# Stepwise edits to a minibinder for a Pseudoalteromonas histidine phosphatase family protein

The target was a histidine phosphatase family protein from Pseudoalteromonas.

Target sequence: MKKTLRLIRHAKSSWQEPMLHDIDRPLKPKGVRRAQALAKQLGTLPDTYVFTSPAKRALDTARILHTQCNMTKPIEIIQALYTFDAHDLLDCLHLLPDECNDVTVVGHNPALTTLVNHLSTVQFDNIVTAGYIELLLTVPHWHKLTMDTVSLQQVIFRPEL

Starting binder sequence: MSLSPEAEEILREAYSNIKNGKNLTVEYFRKVFKKLEKLLDEDLFDEQVRPLVKAARKKKGLD

Structure prediction before any mutation:
Amino acid sequence: MKKTLRLIRHAKSSWQEPMLHDIDRPLKPKGVRRAQALAKQLGTLPDTYVFTSPAKRALDTARILHTQCNMTKPIEIIQALYTFDAHDLLDCLHLLPDECNDVTVVGHNPALTTLVNHLSTVQFDNIVTAGYIELLLTVPHWHKLTMDTVSLQQVIFRPEL
Amino acid sequence: MSLSPEAEEILREAYSNIKNGKNLTVEYFRKVFKKLEKLLDEDLFDEQVRPLVKAARKKKGLD
């Protein structure tokens, strides 16, 4: 009945190839190490449903977490998660399947920071790359995800390498 | 976060070059990014550079 929402900003990406299409920009090696450190702190998450933006930096972050957290469910790419707008992101979250009670979403700023600030009394200046926000939804329907139905459970920014 | 005057001038010059079809090279943009990385934190850098690259790609006919 209660639902866990795990929001992750993709890890640090590269601008080494300045003319790449934004969706194709890869992770930096430092970003890979930060995603691995996050996975280590999270431990095993076998029952989470994984949804990611199609952007290479988001998908590769999801892949690192999937492997290292022993996630058992296939990564699902959702085109609409490639957004920088908090309203678009919330619309995506409202459409999540109600049978999925533990959900991990890998997405982008400023959509993530703005959305979390709308849903929480705790205010963040910024959710860092490879940052992790855990929210608990106390009703059985994703479309009822609002400030009044969620509470902040955990924040992980920059765990030890 | 607000941009320093130095960062604003670098961006203004880069947008002017894009508008005029000048210096649309990988080398020029790597130089611009290197300068901006020294002036901007990670998130502000990404926010400023993403639209700049989009404009450059459009001018070069890559989109």
């Amino acid at each position: 009945m209660k639902k866990t929402l795990r929001l992750i900003r993709h890890a640090k990406s590269s601008w080494q190839e300045p003319m790449l299409h934004d969706i194709d920009r890869p992770l930096k090696p430092k970003g890979v190490r930060r995603a691995q450190a996050l996975a280590k702190q999270l431990g095993t998450l076998p029952d989470t449903y994984v949804f990611t933006s199609p952007a290479k930096r988001a998908l590769d972050t999801a892949r690192i977490l999937h492997t290292q957290c022993n996630m058992t469910k296939p990564i699902e790419i959702i085109q609409a998660l490639y957004t920088f707008d908090a309203h678009d992101l919330l619309d995506c979250l409202h459409l999540l399947p109600d049978e999925c009670n533990d959900v991990t979403v890998v997405g982008h700023n400023p959509a993530l920071t703005t959305l979390v600030n709308h849903l929480s009394t705790v205010q963040f200046d910024n959710i860092v790359t490879a940052g992790y926000i855990e929210l608990l939804l106390t009703v059985p329907h994703w479309h009822k995800l609002t400030m009044d139905t969620v509470s902040l459970q955990q924040v992980i920014f920059r765990p030890e390498l | 976060m607000s941009l320093s005057p130095e960062a604003e001038e670098i961006l203004r010059e880069a947008y002017s070059n894009i508008k005029n079809g000048k210096n649309l090279t990988v080398e020029y943009f790597r130089k611009v990014f290197k300068k901006l990385e020294k002036l901007l934190d990670e998130d502000l850098f990404d926010e400023q550079v993403r639209p700049l690259v989009k404009a450059a790609r459009k001018k070069k006919g890559l989109d």

All structures and outcomes below were computed by structure prediction, and none was tested experimentally.

## Step 1. R30F

R30F, in the binder's second helix, lowered predicted affinity. The arginine had hydrogen-bonded to the backbone of target Q16 and rested against target P18, whereas phenylalanine only grazed them. The rigid ring probably fitted this loop surface poorly.

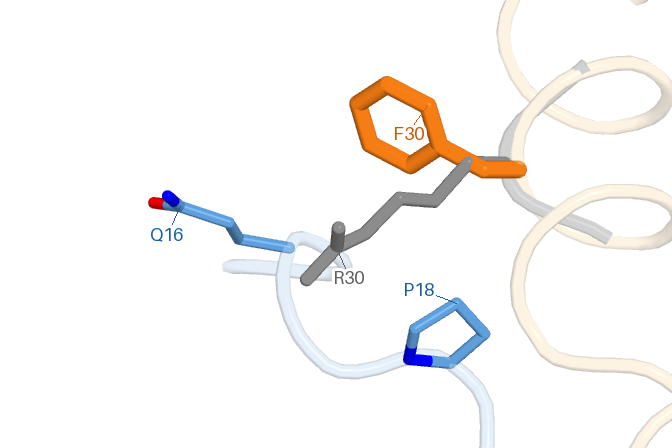
R30F beside target Q16 and P18, with the old side chain in gray, the new one in orange and target residues in blue. Here and below, any dashes link polar atoms that lie close in one sampled model; only those that persist from model to model count as bonds in the text.

## Step 2. L62V

The modelled interface deteriorated with L62V, in the binder's C-terminal loop. Leucine had brushed target M19, and the shorter valine made no stable contact with the target. So marginal a contact explained little of the result.

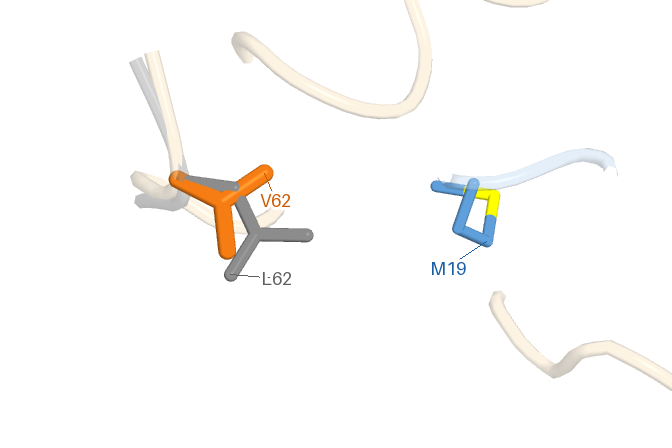
L62V with target M19.

## Step 3. E42V

E42V, in the binder's third helix, was predicted to be very harmful. Glutamate had formed a salt bridge with target K12, and the variant could not be placed reliably on the target. Valine has no charge to offer a lysine, so the acid was probably an important anchor.

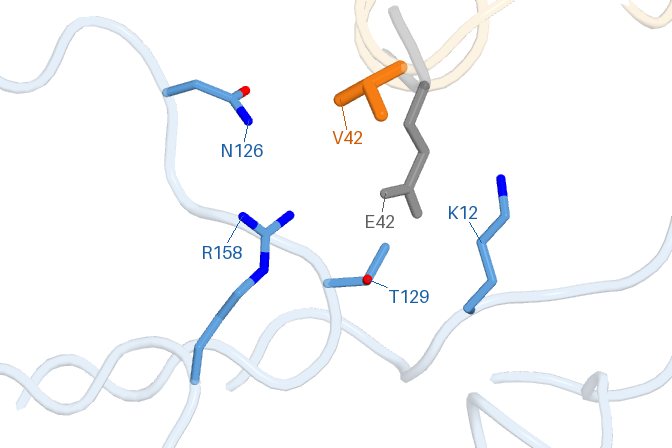
E42V laid onto the earlier design's pose, with target K12, N126, T129 and R158.

## Step 4. K60Y

Predicted affinity was lower after K60Y, in the third helix. Tyrosine settled against target M19, which lysine had only skimmed. The added contact brought no benefit, and the contacts did not reveal why.

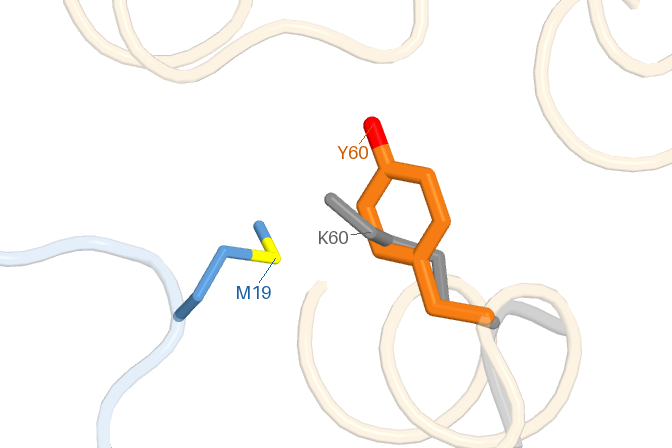
K60Y with target M19.

## Step 5. F45W

With F45W, also in the third helix, the modelled interface deteriorated. Both rings lay against target W15, but salt bridges from binder E42 to target K12 and from binder D43 to target R9 disappeared. Binder D46 exchanged its hydrogen bond to W15 for a salt bridge with R9. The larger ring seemed to have displaced its polar neighbours.

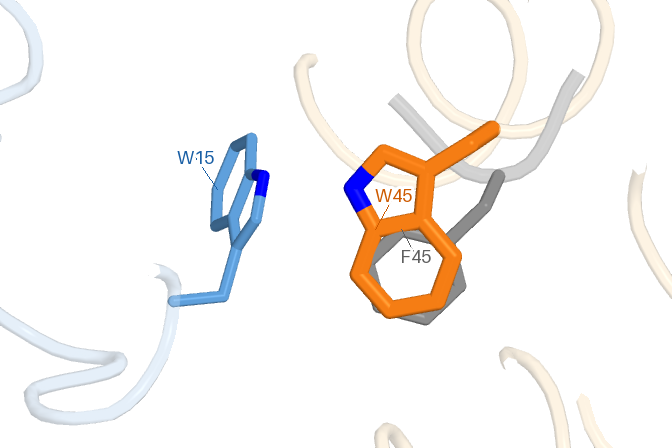
F45W with target W15.

## Step 6. F33M

F33M, in the second helix, was predicted to be harmful. Methionine kept phenylalanine's contacts with target W15 and P18, and new ones appeared elsewhere, including a hydrogen bond from binder D43 to target N109. A flexible chain may have matched the tryptophan and proline rings less well than a flat aromatic face.

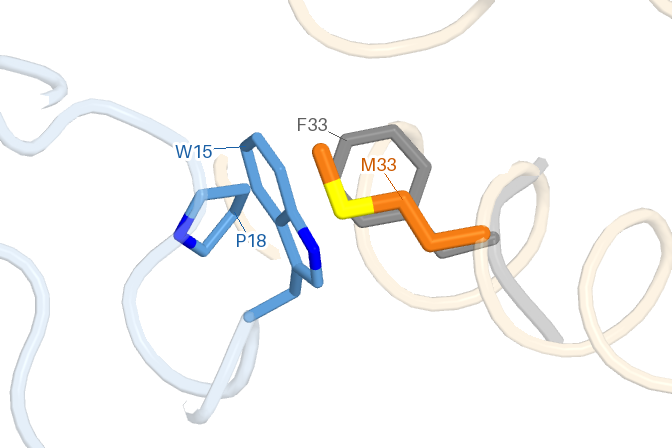
F33M with target W15 and P18.

## Step 7. R57Y

Predicted affinity fell sharply with R57Y, in the binder's third helix. This arginine had hydrogen-bonded to the backbone of target M19 while lying along target M19, L20 and H21. The variant had no dependable bound position, suggesting that a stiff ring could not replace arginine's reach and hydrogen bonding.

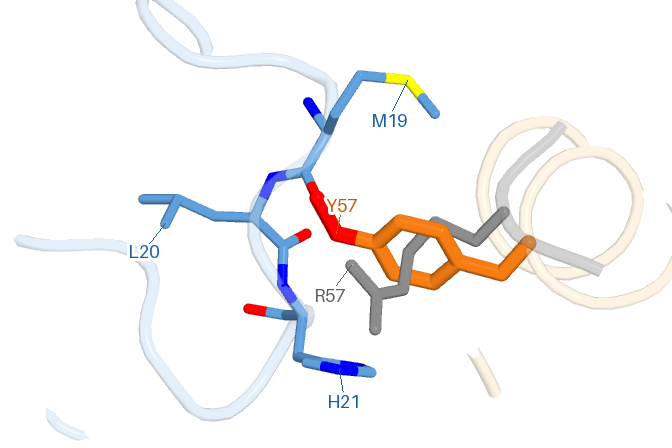
Binder edit R57Y with target M19, L20 and H21.

## Step 8. F33P

F33P was predicted to be very harmful. Phenylalanine had covered target W15 and P18, whereas the variant yielded no trustworthy complex. Besides removing the aromatic face, proline lacks a backbone amide hydrogen and probably distorted the second helix.

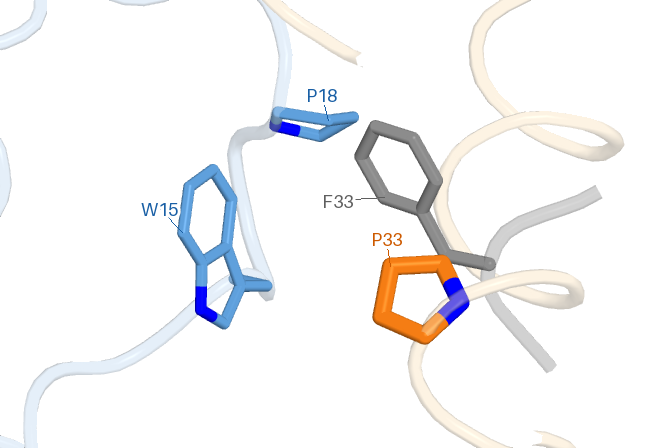
F33P with target W15 and P18.

## Step 9. R57V

The binder edit R57V gave lower predicted affinity. Valine still touched target M19 but lost the backbone hydrogen bond and the contacts with target L20 and H21. New contact between binder K60 and M19 did not compensate. As with tyrosine, the result pointed to a need for a long hydrogen-bond donor.

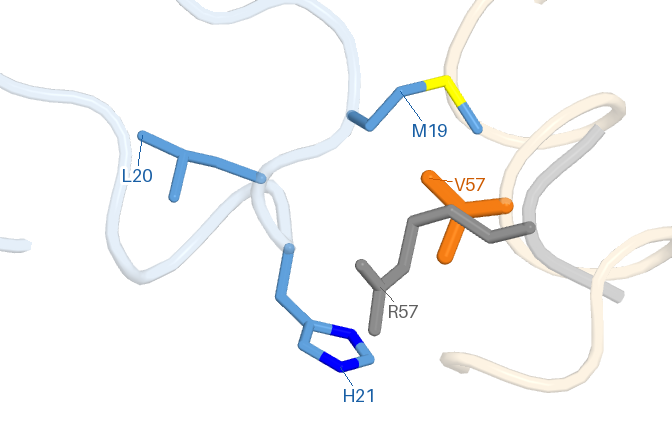
Binder edit R57V with target M19, L20 and H21.

## Step 10. R50L

The modelled interface deteriorated on introducing R50L in the third helix. Arginine had formed a salt bridge with target D22 and leaned on target F84, although it sat near the like-charged target R57. Leucine touched target W15 and D22 instead, and binder E42 lost its bridge to target K12. Relief from repulsion and a new bridge from binder E37 to target K28 apparently did not offset these losses.

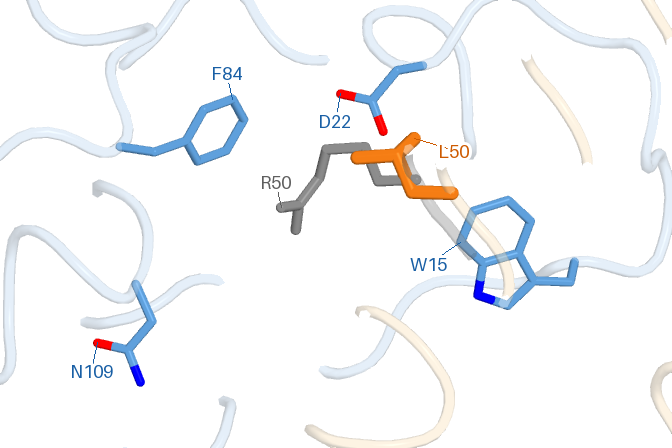
R50L with target W15, D22, F84 and N109.

## Step 11. F33L

F33L lowered predicted affinity. Leucine reached target W15 but no longer target P18. Polar contacts also shifted: binder E37 and D46 gained salt bridges, while binder R50 lost its bridge to target D22. All the replacements tried here were consistent with a preference for an aromatic ring spanning W15 and P18.

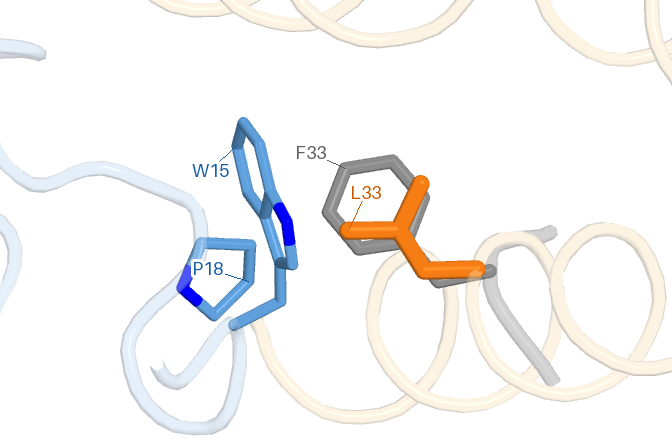
F33L with target W15 and P18.

## Step 12. L62W

L62W was predicted to be harmful. Tryptophan made fuller contact with target M19 than leucine had. Since smaller and larger residues both fared worse, the amount of contact did not explain this position's preference.

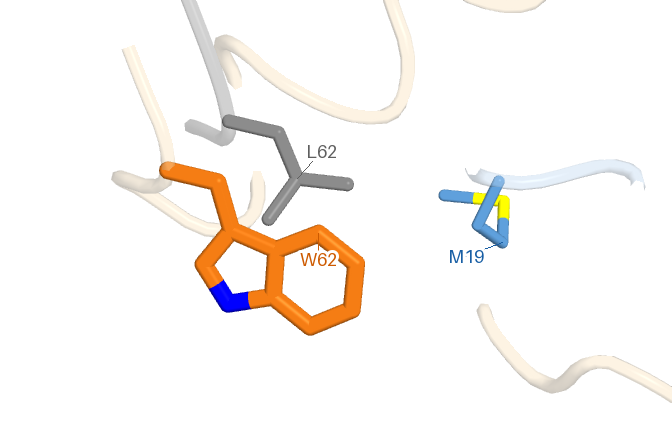
L62W with target M19.

## Step 13. D46G

The modelled interface improved with D46G, in the third helix, and this variant became the best design so far. Aspartate had hydrogen-bonded to target W15, which glycine scarcely reached. Binder E42 gained a salt bridge with target R9, binder D43 met target P110, and binder V53 met target P18. Meanwhile, binder R50 lost its bridge to target D22 and binder R57 left target L20. Glycine usually destabilizes helices, but removing the side chain may have let this one seat more favorably.

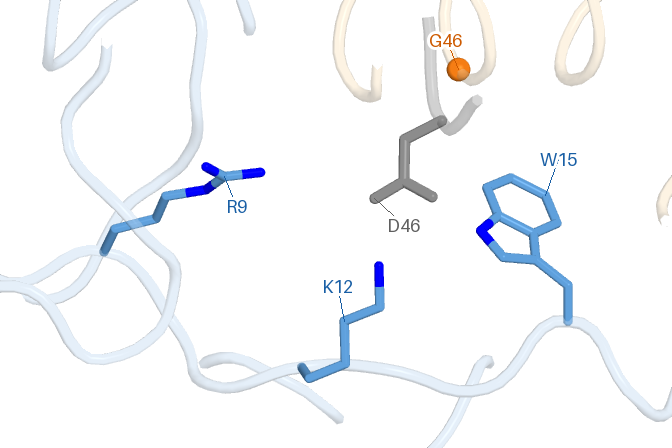
D46G with target R9, K12 and W15.

## Step 14. R30L

Added to D46G, R30L raised predicted affinity and was carried forward. Leucine gave up arginine's hydrogen bond to the backbone of target Q16 but stayed against target Q16 and P18. That bond was therefore dispensable in this background. A compact nonpolar side chain seemed to suit the proline surface, which phenylalanine had hardly engaged in step 1.

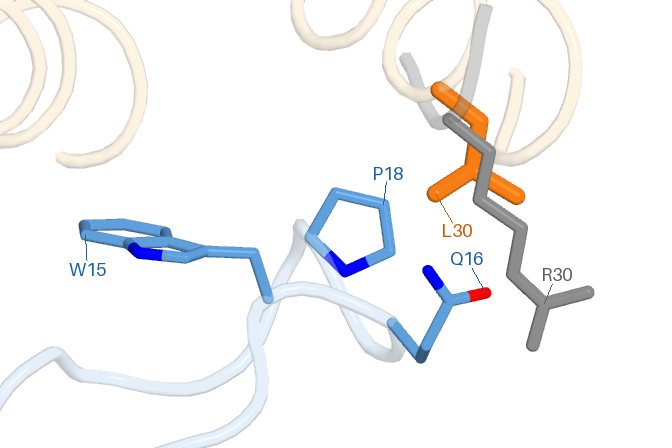
R30L with target W15, Q16 and P18.

## Step 15. V49L

Relative to the best design so far, D46G/R30L, predicted affinity was much lower with V49L. Both residues contacted target W15 from the third helix. Binder D43 left target P110 and hydrogen-bonded to target N109, while binder R50 was no longer near target R25 and R57. The extra bulk may have shifted the helix, at a cost exceeding any relief of repulsion.

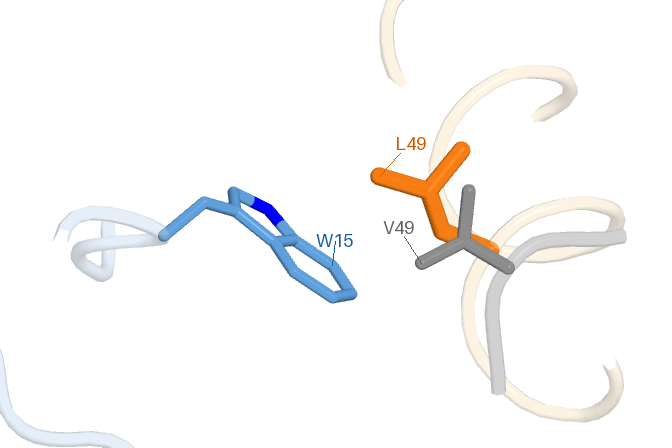
V49L with target W15.

## Step 16. K22T

K22T, in a binder loop, was predicted to be harmless but offered no clear gain and was not kept. Neither lysine nor threonine made a lasting contact with the target, consistent with a position outside the interface.

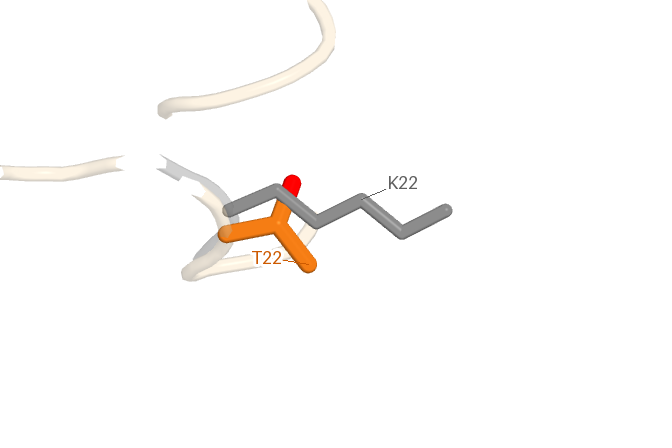
K22T, with no target residue close enough to be drawn.

## Step 17. F45L

The modelled interface deteriorated greatly with F45L. Leucine still touched target W15, but binder E42 lost its bridge to target R9, and binder D43 and R50 left target P110 and D22, respectively. New bridges from binder E37 and D41 to target K12 and R9 did not make up for this. Together with F45W, the result suggested that phenylalanine's size and shape held the helix in register.

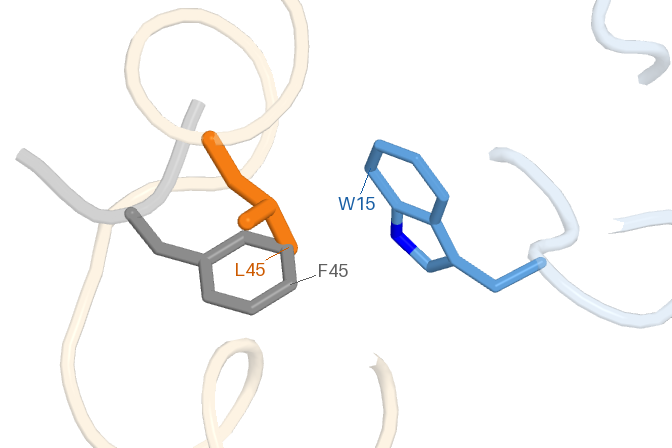
F45L with target W15.

## Step 18. G46E

G46E was predicted to be very harmful. Where glycine had only grazed target W15, glutamate formed a salt bridge with target R9. Binder E42 lost its own bridge to R9 and binder D43 left target P110, undoing gains from step 13. An acid at position 46, whether aspartate or glutamate, appeared to hinder the better arrangement of its neighbours.

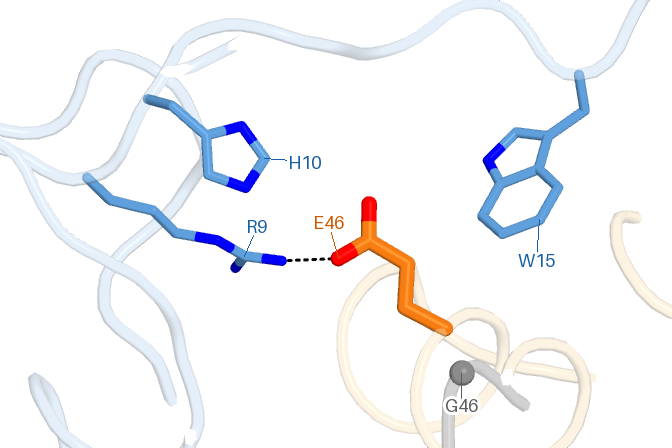
G46E with target R9, H10 and W15.

## Final design and target preferences

The best design overall was R30L/D46G, with a confidently modelled interface and much higher predicted affinity than the starting binder.

Final binder sequence: MSLSPEAEEILREAYSNIKNGKNLTVEYFLKVFKKLEKLLDEDLFGEQVRPLVKAARKKKGLD

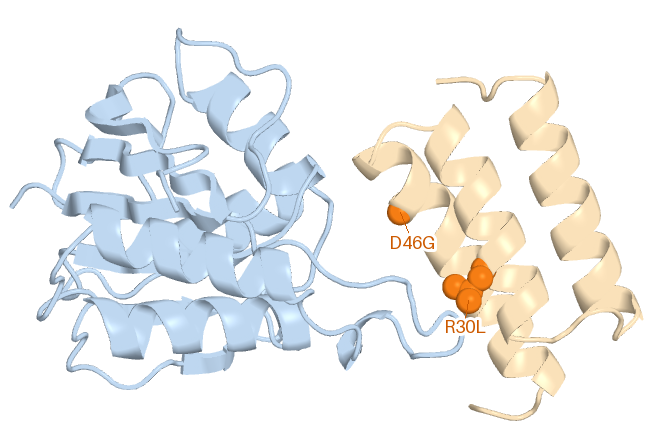
The final complex, with the target in pale blue, the binder in pale orange and the side chains that differ from the start as orange spheres.

The predictions favored a closely fitted nonpolar surface around target W15, P18 and M19. On the binder, this meant phenylalanine at 33 and 45, a small valine at 49 and leucine at 30. Binder V26, F29, V53 and A56 completed that surface but were not varied.

Around it, the predictions favored an acid at binder position 42, facing target R9 and K12, and glycine rather than an acid at 46. They also favored arginine at binder position 57, for the backbone of target M19, and at 50, against target D22 and F84 despite nearby positive charges.

Changes to avoid, according to the models, were resizing the residues that contact target W15 at binder positions 33, 45 and 49, placing proline in the second helix, and adding aromatic bulk at 30, 57, 60 or 62. A new contact or salt bridge did not by itself raise predicted affinity, and often came with the loss of an existing one.